Antibody Fv designs against a Nitrospiraceae Mrr-like domain

The binder covered a surface made of helices on one side, short strands in the middle and loops around the rim. That surface belonged to a restriction system protein from Nitrospiraceae containing an Mrr-like N-terminal domain. All structures and outcomes were computed, and none was measured.

Target sequence: MDDSSVVERGRNLIKDLKSHVIDTFSKDPRGRLQGEGLGNSEIEKLAGLEIPLDRPPSKKQEHWLTWTIVQRLVADGFVEPVFTKKTKYRLTGMSDHHT

Starting Fv: VH: EVKLQQSGAELVKPGASVKLSCTASGFSVYNSGIHWVKQRPGQGLEWIGRIIPEFGKTKYDPKFQGKATITVDMYSNIAYLRLTSLTSEDTAVYYCGRPPYGYMESLWGAGTTVTVSS VL: DIELTQSPSSVPVTLGESVSISCRSSTSLQDSLGNNYLYWFLQRPGQSPQLLIYYGSNRASGVSDRFSGSGSGTDFTLRISRVEAGDFGVYYCLQMFTRVPTFGSGTKLEIK

The two are predicted to dock like this:
């Protein structure tokens, strides 16, 4: 296994996580462009990314995967924050999944 | 230093095709949307389309479907706009850019002039 | 598709004057939370467009506070206070409410 193969695999894993979370947003009206937004815990549950809590590394870390992917989607322009009482997130017009 | 460098002016004949390039520096086009905008002499701006290379997705204004094709070479970090079946109506400046989706900052190339002349 | 109509199409202005430009949308650009998907650009002669205002009223980084955006829904205004030589050019509004963005017709700011 060469170095380019390892890098490509890592890139594809990240792409698949991003795609999965984008699809999660697109399947809920709140997560679509112009929608009300989804909170991080709602995205985590809908995406099936919840970690069983029997022995998490820490309470803060148990939600970090989903939050990190969402923040990367924000940085890449796929997702935008919606500033209400709590920060929520929704797709931008960069997505092909609605309207 | 983040920038987009566009290829030089093109003088082409009617009926030909042309492929314009837009080289990104300081960021990767892989997970960033790149769009193209047309401006005819003395006229306004027209959005052509955009590509999202990571997911292999493109979107075009219907007016440009069949006329324009947007692609990316991930290795060289270059976006391309291919225009086919050129006519005098295709004489314009063509800009590449990174559109301000969400709270992203807008970024523009300097433009490439295409002149279609017999 | 969403049409953006800008008025006036051109306006002669003396340095130091203030001016307002209008952008009217055929369809509301406001979402259920009050966000307006309207942007303003300036294109100076021979240059590429520069973003001035995003989301209707927010100034882009490095843009002078002489530029202010206002309005909502279908009617938007760009106000330019104390016009300077660098402000002359064509102003475009852009909607990003839909997946196919569209530019307004443009307003040319000219020296009087």
């Amino acid at each position: 296994m060469d170095d380019s193969s390892v890098v490509e695999r890592g890139r594809n894993l990240i792409k698949d996580l991003k795609s999965h979370v984008i699809d999660t947003f697109s399947k809920d009206p709140r997560g679509r462009l112009q929608g009300e937004g989804l909170g991080n815990s709602e995205i985590e549950k809908l995406a099936g990314l919840e970690i069983p809590l029997d022995r998490p590394p820490s309470k803060k870390q148990e939600h970090w995967l989903t939050w990190t992917i969402v923040q990367r989607l924000v940085a890449d322009g796929f997702v935008e924050p919606v500033f209400t009482k709590k920060t929520k997130y929704r797709l931008t017009g960069m997505s092909d999944h609605h309207t | 230093e983040v920038k987009l460098q566009q290829s030089g002016a093109e003088l082409v004949k009617p009926g030909a095709s042309v492929k314009l390039s837009c080289t990104a520096s300081g960021f990767s086009v892989y997970n960033s949307g790149i769009h193209w905008v047309k401006q005819r002499p003395g006229q306004g701006l027209e959005w052509i389309g955009r590509i999202i290379p990571e997911f292999g997705k493109t979107k075009y204004d219907p007016k440009f479907q069949g006329k324009a094709t947007i692609t990316v070479d991930m290795y060289s970090n270059i976006a391309y706009l291919r225009l086919t079946s050129l006519t005098s109506e295709d004489t314009a400046v063509y800009y590449c850019g990174r559109p301000p989706y969400g709270y992203m900052e807008s970024l523009w190339g300097a433009g490439t002039t295409v002149t279609v002349s017999s | 598709d969403i049409e953006l109509t800008q008025s006036p199409s051109s306006v002669p202005v003396t340095l130091g004057e203030s001016v307002s430009i209008s952008c009217r949308s055929s369809t509301s650009l406001q979402d259920s939370l009050g966000n307006n998907y309207l942007y303003w650009f300036l294109q100076r002669p021979g240059q590429s467009p520069q973003l001035l205002i995003y989301y209707g009223s927010n100034r882009a980084s490095g843009v002078s506070d002489r530029f202010s955006g206002s309005g909502s829904g279908t009617d938007f205004t760009l106000r330019i206070s104390r016009v300077e030589a660098g402000d002359f050019g064509v102003y475009y509004c852009l909607q990003m409410f839909t997946r196919v963005p569209t530019f307004g017709s443009g307003t040319k700011l000219e020296i009087k």

Numbering ran sequentially along each chain, without an antibody scheme. Each design was built on the best one so far, called the baseline, and compared with it. Substitutions were carried forward only where stated.

Design 1 combined heavy-chain G33A with light-chain S32G. The glycine had grazed target M94, and the serine target Q34 and E36. Adding the pair was predicted to weaken binding. No reliable pose emerged, so contacts could not explain the loss.

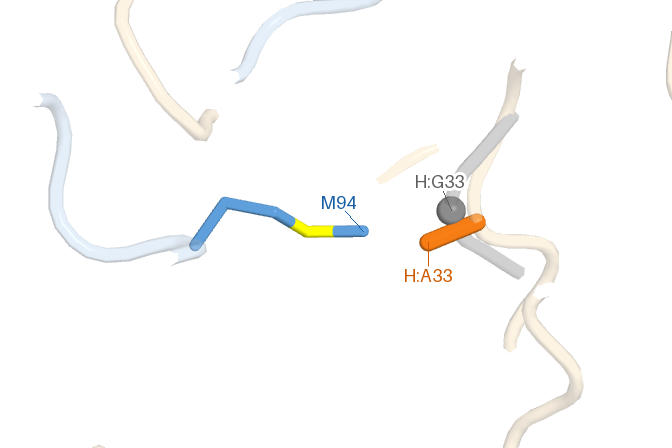
Heavy-chain G33A beside target M94, with the old side chain gray, the new one orange and the target blue. In every panel, a dashed line is a polar contact in that particular model; the text counts only contacts that most of the models share.

Design 2 made heavy-chain F55L/Y101E. The phenylalanine had rested against target K15, S19, I22 and F78, and the tyrosine against target T92, G93 and M94. Predicted binding went down against the baseline. The pose was uncertain, but removing both rings plausibly cost nonpolar packing.

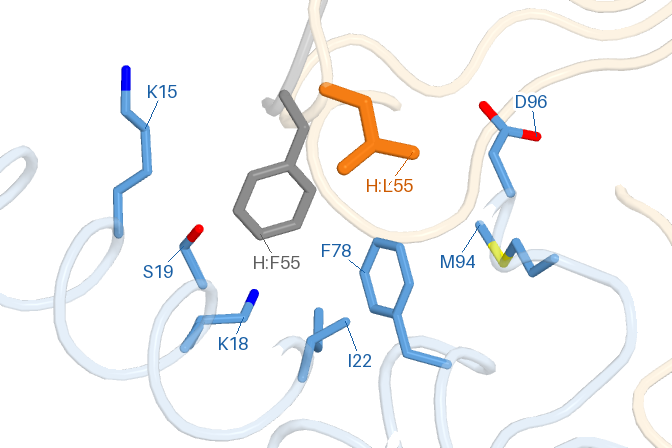
Heavy-chain F55L, overlaid on the earlier pose, near target K15, S19, I22 and F78.

Design 3 made light-chain L33V/N35V in CDR-L1. The leucine had contacted target E36 and V82, while the asparagine just reached target R90. Given this pair, the Fv was expected to bind better, and it became the baseline. The valines kept the same partners, and heavy-chain R50 and P99 gained packing against target M94. The β-branched side chains may have steadied the loop.

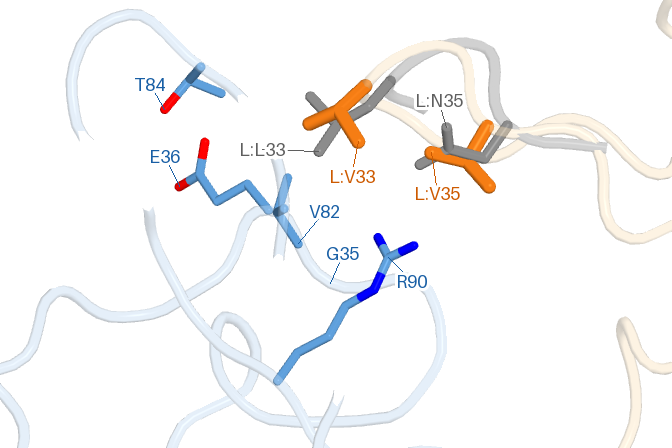
Light-chain L33V/N35V near target E36, V82 and R90.

Design 4 paired heavy-chain G102A with light-chain F97I. The glycine had skimmed target E80 and T92, and the phenylalanine had held target Q34 through packing and a backbone hydrogen bond. The prediction read as a much worse binder. The complex could not be placed with confidence, leaving crowding in CDR-H3 and the lost ring as possible causes.

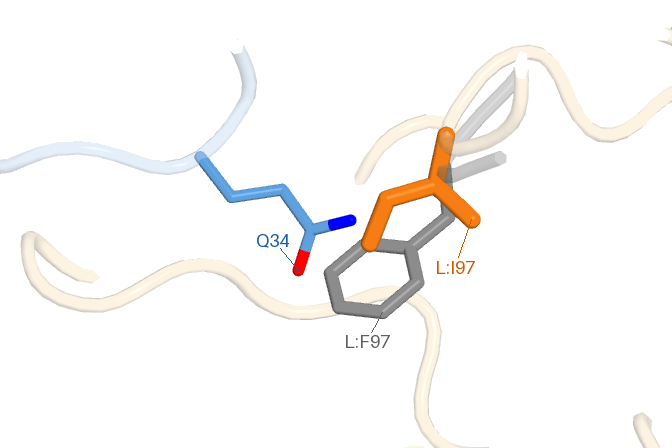
Light-chain F97I beside target Q34.

Design 5 combined heavy-chain Y30G with light-chain R99Q. The tyrosine had brushed target K15, while the arginine formed a salt bridge with target D96 and a hydrogen bond to the target H98 backbone. Adding these made about no difference to predicted binding, so the baseline stood. The glycine had no lasting contact, and the glutamine still lay against target D96. Neither old side chain appeared essential.

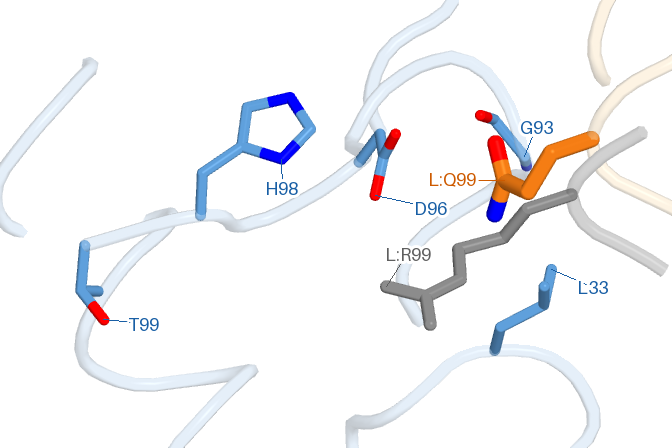
Light-chain R99Q near target D96 and H98.

Design 6 made heavy-chain S32G and light-chain M96L, where neither residue had touched the target consistently. Predicted binding went up, and both were kept. The glycine now lightly met target D76, F78 and M94, while the leucine stayed out of contact. Heavy-chain R50 gained a salt bridge with target D96, suggesting an indirect effect on how the loops sat.

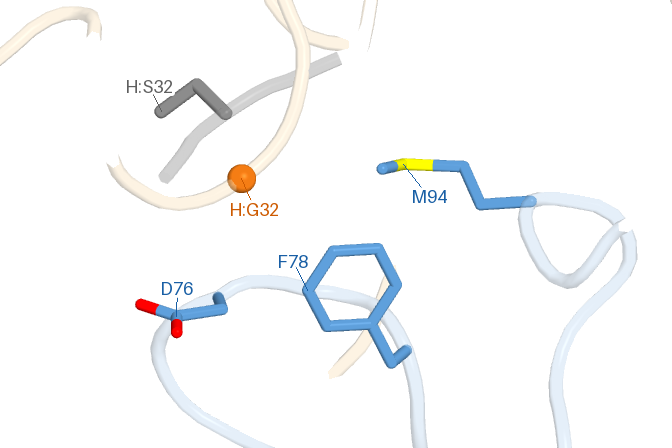
Heavy-chain S32G near target D76, F78 and M94.

Design 7 paired heavy-chain Y101P with light-chain Y37R. The first tyrosine had covered target G77, T92 and M94, and the second had hydrogen-bonded to target E80 and R90. With these, the Fv was expected to bind far worse. The proline reached only target A75. The arginine formed a salt bridge with target E80 but sat near target R90, where repulsion may have offset it.

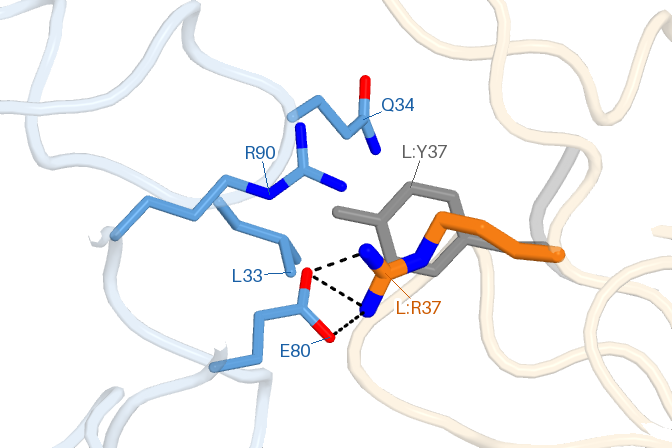
Light-chain Y37R near target E80 and R90.

Design 8 made heavy-chain E54Q/F55V in CDR-H2. The glutamate had formed a salt bridge with target K18 while lying close to the like-charged D76, and the phenylalanine had spanned target K15, S19, I22 and F78. The computed result was a worse binder. The glutamine hydrogen-bonded to target K18, S19 and the K15 backbone, but the valine retained only target I22. The new bonds apparently could not repay the lost ring and charge pair.

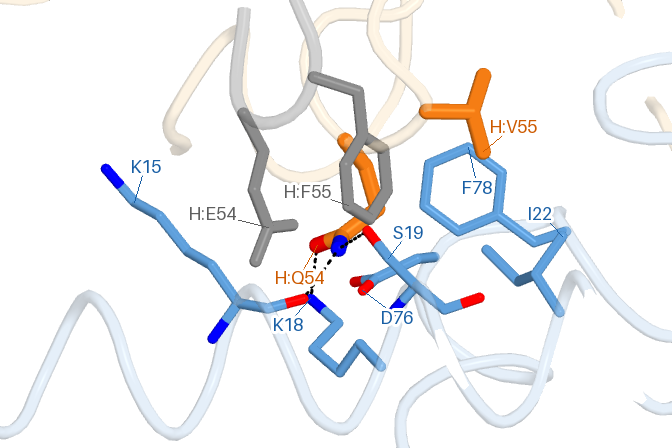
Heavy-chain E54Q/F55V near target K15, K18, S19, I22 and F78.

Design 9 combined heavy-chain P53A with light-chain R99T. The proline had made no regular contact, and the arginine had lain against target G93 and D96, forming a salt bridge with the latter. Adding both was predicted to tighten binding, and the baseline was updated. The threonine kept the packing without the charge. The alanine stayed clear of the target but may have relaxed CDR-H2, and heavy-chain framework residue M74 now met target R11.

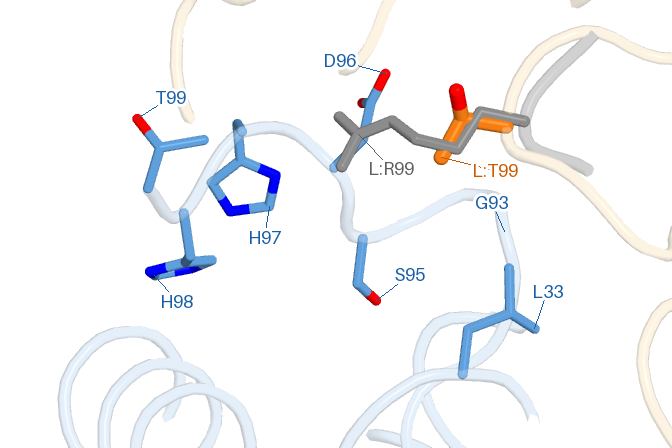
Light-chain R99T near target G93 and D96.

Design 10 joined heavy-chain G33S/Y103R to light-chain D31S. The glycine had grazed target D76 and M94, and the tyrosine had leaned on target P81 and F83. The aspartate had contacted target Q34 and paired with the charge of target R90. Modelled binding rose, and all three were carried forward. Heavy-chain S33 packed against target M94 and the arginine against target A75. Light-chain S31 stayed on target Q34, to which light-chain S32 made new hydrogen bonds. A closer fit to the target loops may have helped, though no substitution could be credited alone.

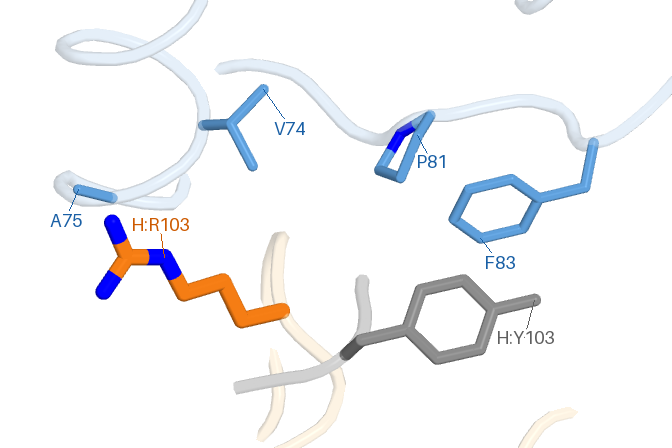
Heavy-chain Y103R near target V74, A75, P81 and F83.

Design 11 made heavy-chain F55V/G102D. The ring had occupied the patch around target I22 and F78, and the glycine had lightly touched target V74, G77, V79, E80, P81 and T92. Given these, the Fv was expected to bind far worse. No dependable pose was found. Besides the loss of the ring, an aspartate in tight quarters near target E80 was probably unfavorable.

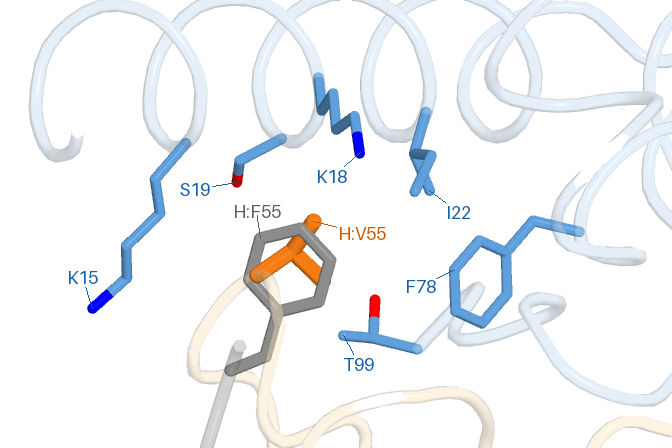
Heavy-chain F55V near target K15, S19, I22 and F78.

Design 12 made light-chain Y37D/Y55F. Both tyrosines had hydrogen-bonded to target E80, and the first also to target R90 and the target L33 backbone. The prediction was a much poorer binder. The aspartate formed a salt bridge with target R90 but approached target E80, while the phenylalanine only packed against target E80 and F83. Together with design 7, this suggested that neutral hydroxyls suited these neighboring opposite charges better than either charge did.

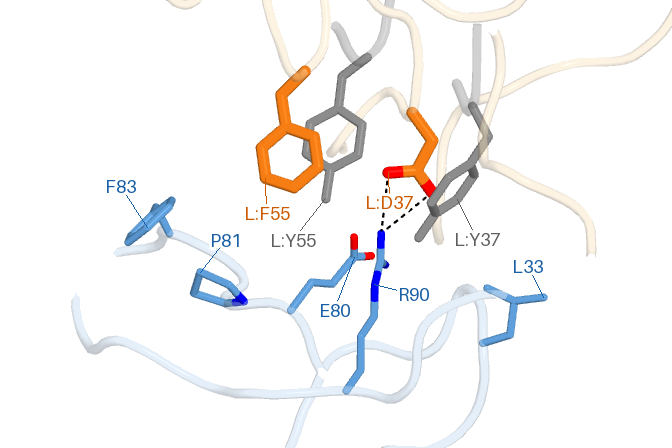
Light-chain Y37D/Y55F near target L33, E80, F83 and R90.

Design 13 made heavy-chain N31R/R50L. The asparagine had made glancing contact with target K18, R72 and D76, as had the arginine with target M94. Adding the pair was expected to loosen binding. The new arginine formed a salt bridge with target D76 but neared target R72, and the leucine met target H97. Repulsion may again have undercut a charge pair.

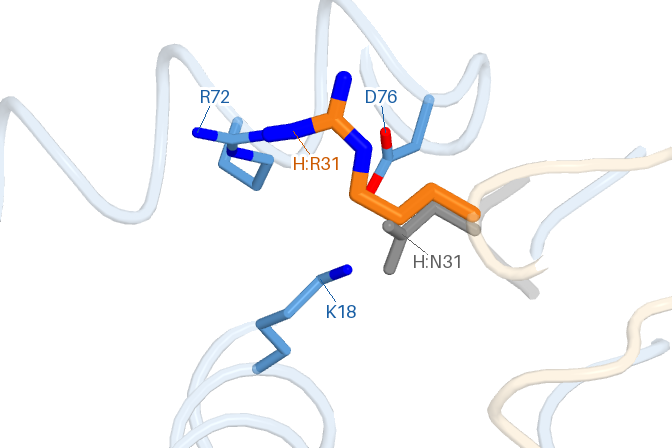
Heavy-chain N31R near target K18, R72 and D76.

Design 14 paired heavy-chain F55H with light-chain S31G. The phenylalanine had covered target K15, S19, I22 and F78, and the serine had touched target Q34. Predicted binding fell far below the baseline. The histidine held only target K15, and the glycine scarcely reached target L33 and Q34. A smaller, more polar ring seemed a poor match for the hydrophobic patch.

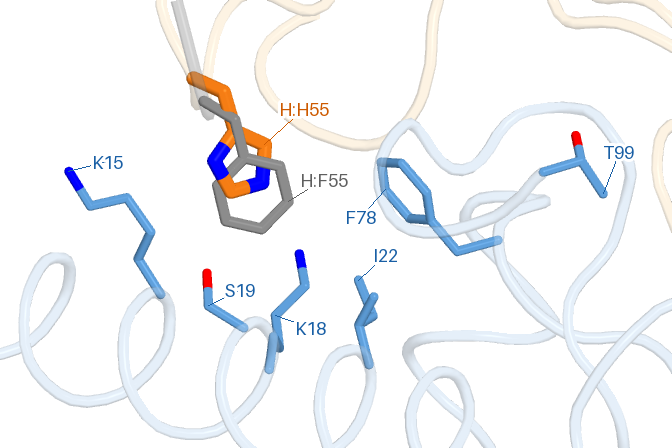
Heavy-chain F55H near target K15, S19, I22 and F78.

Design 15 combined heavy-chain Y101F with light-chain F97T. The tyrosine had lain on target G77, T92 and M94, and the phenylalanine on target L33 and Q34. With these, the Fv was expected to bind worse. The new ring traded target T92 for G93, while the threonine only brushed target L33 and G93. Lost light-chain packing was a plausible cause, though the missing tyrosine hydroxyl could also have mattered.

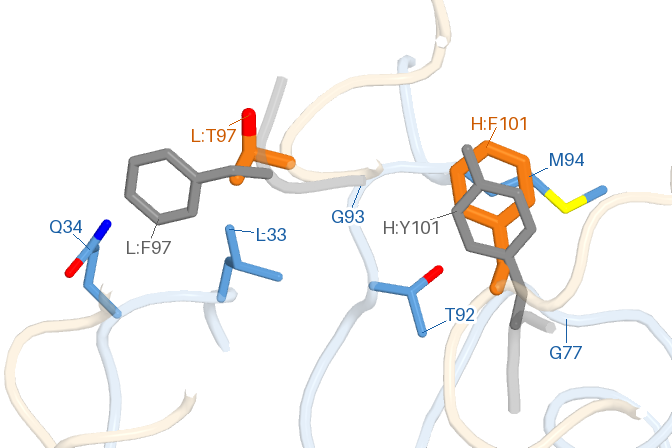
Heavy-chain Y101F and light-chain F97T near target L33, Q34, G77, T92 and M94.

Design 16 joined heavy-chain S33G/P99F to light-chain L96I. The serine had packed against target M94, the proline had no stable partner, and the leucine had grazed target G93. This was modelled as a worse binder. The glycine hardly met target D76 and M94, and the other new residues made no steady contact. Looser packing at target M94, along with CDR-L1 contacts lost at target Q34 and G35, may have been responsible.

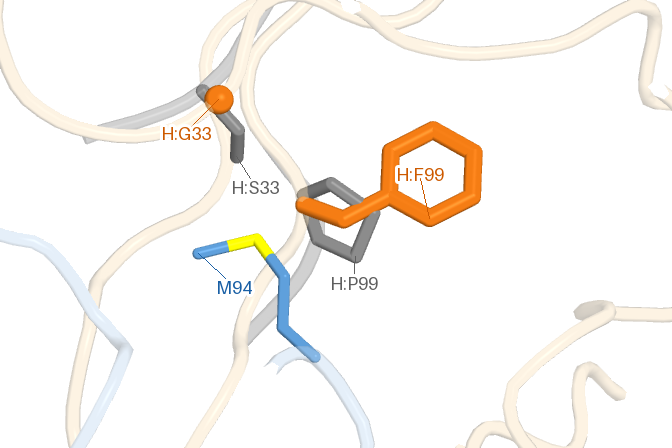
Heavy-chain S33G/P99F with target M94.

Design 17 combined heavy-chain R103G with light-chain S32P/V35P. The arginine had contacted target A75, the serine had hydrogen-bonded to target Q34, and the valine had just reached target R90. Adding these was predicted to weaken binding. The glycine lost contact, light-chain P32 touched target Q34 without hydrogen bonds, and light-chain P35 remained marginal. Proline lacks both a hydroxyl and a backbone NH, which probably contributed.

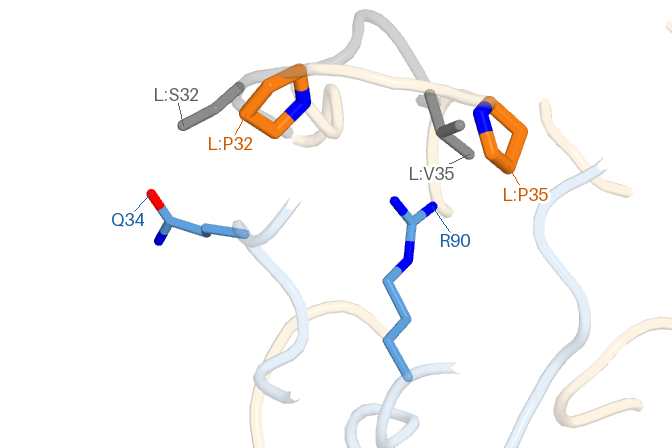
Light-chain S32P/V35P near target Q34 and R90, with the old binder overlaid on the new pose.

Design 18 paired heavy-chain R103D with light-chain V35Q, again replacing the arginine on target A75 and the valine near target R90. Computed binding dropped sharply against the baseline. The aspartate only skimmed target P81 and F83, and the glutamine target E80 and R90. CDR-L1 contacts also shifted, but these modest changes did not explain the size of the drop.

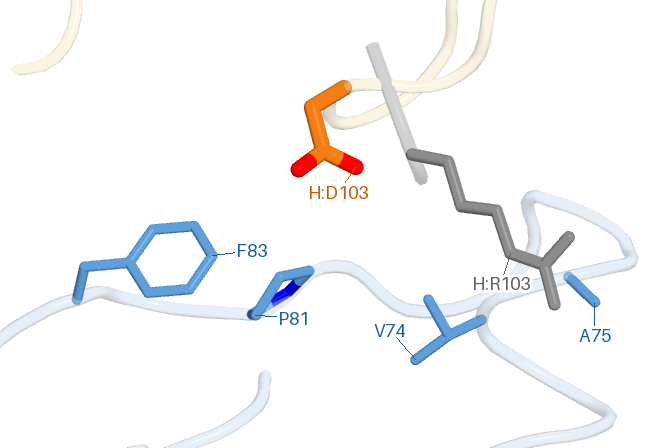
Heavy-chain R103D near target V74, A75, P81 and F83.

Design 10 was the best overall, with a confidently modelled interface and predicted binding far better than at the start. It carried heavy-chain S32G/G33S/P53A/Y103R and light-chain D31S/L33V/N35V/M96L/R99T.

Final Fv: VH: EVKLQQSGAELVKPGASVKLSCTASGFSVYNGSIHWVKQRPGQGLEWIGRIIAEFGKTKYDPKFQGKATITVDMYSNIAYLRLTSLTSEDTAVYYCGRPPYGRMESLWGAGTTVTVSS VL: DIELTQSPSSVPVTLGESVSISCRSSTSLQSSVGVNYLYWFLQRPGQSPQLLIYYGSNRASGVSDRFSGSGSGTDFTLRISRVEAGDFGVYYCLQLFTTVPTFGSGTKLEIK

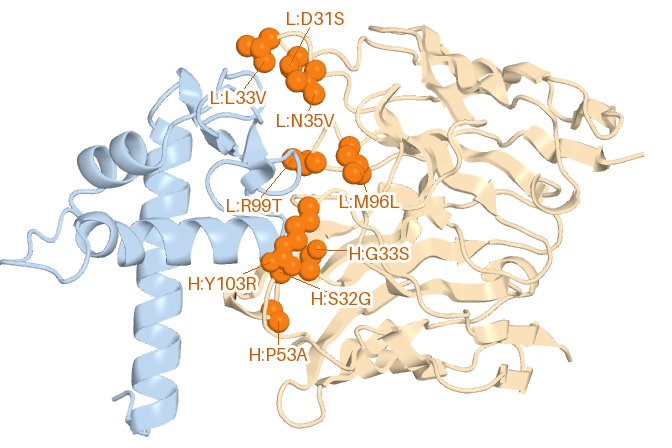
The final complex, with the target pale blue, the binder pale orange and side chains that differ from the start as orange spheres.

Because substitutions always came in groups, preferences at single positions remained inferences. The predictions favored aromatic anchors: heavy-chain F55 on the patch around target I22 and F78, heavy-chain Y101 over target G77, T92 and M94, and light-chain F97 on target L33 and Q34. They favored tyrosine hydroxyls at light-chain 37 and 55 for target E80, with the former also reaching target R90, and retained heavy-chain E54 opposite target K18. Small residues suited the surrounding positions, including heavy-chain S33 by target M94, glycine at heavy-chain 102, and light-chain S31, S32 and V33 along the target Q34 loop. A salt bridge from light-chain 99 appeared unnecessary. The predictions disfavored designs that shrank the anchors or made them polar, enlarged heavy-chain G102, put glycine or aspartate at heavy-chain 103, or introduced a charge where the target presented both signs together.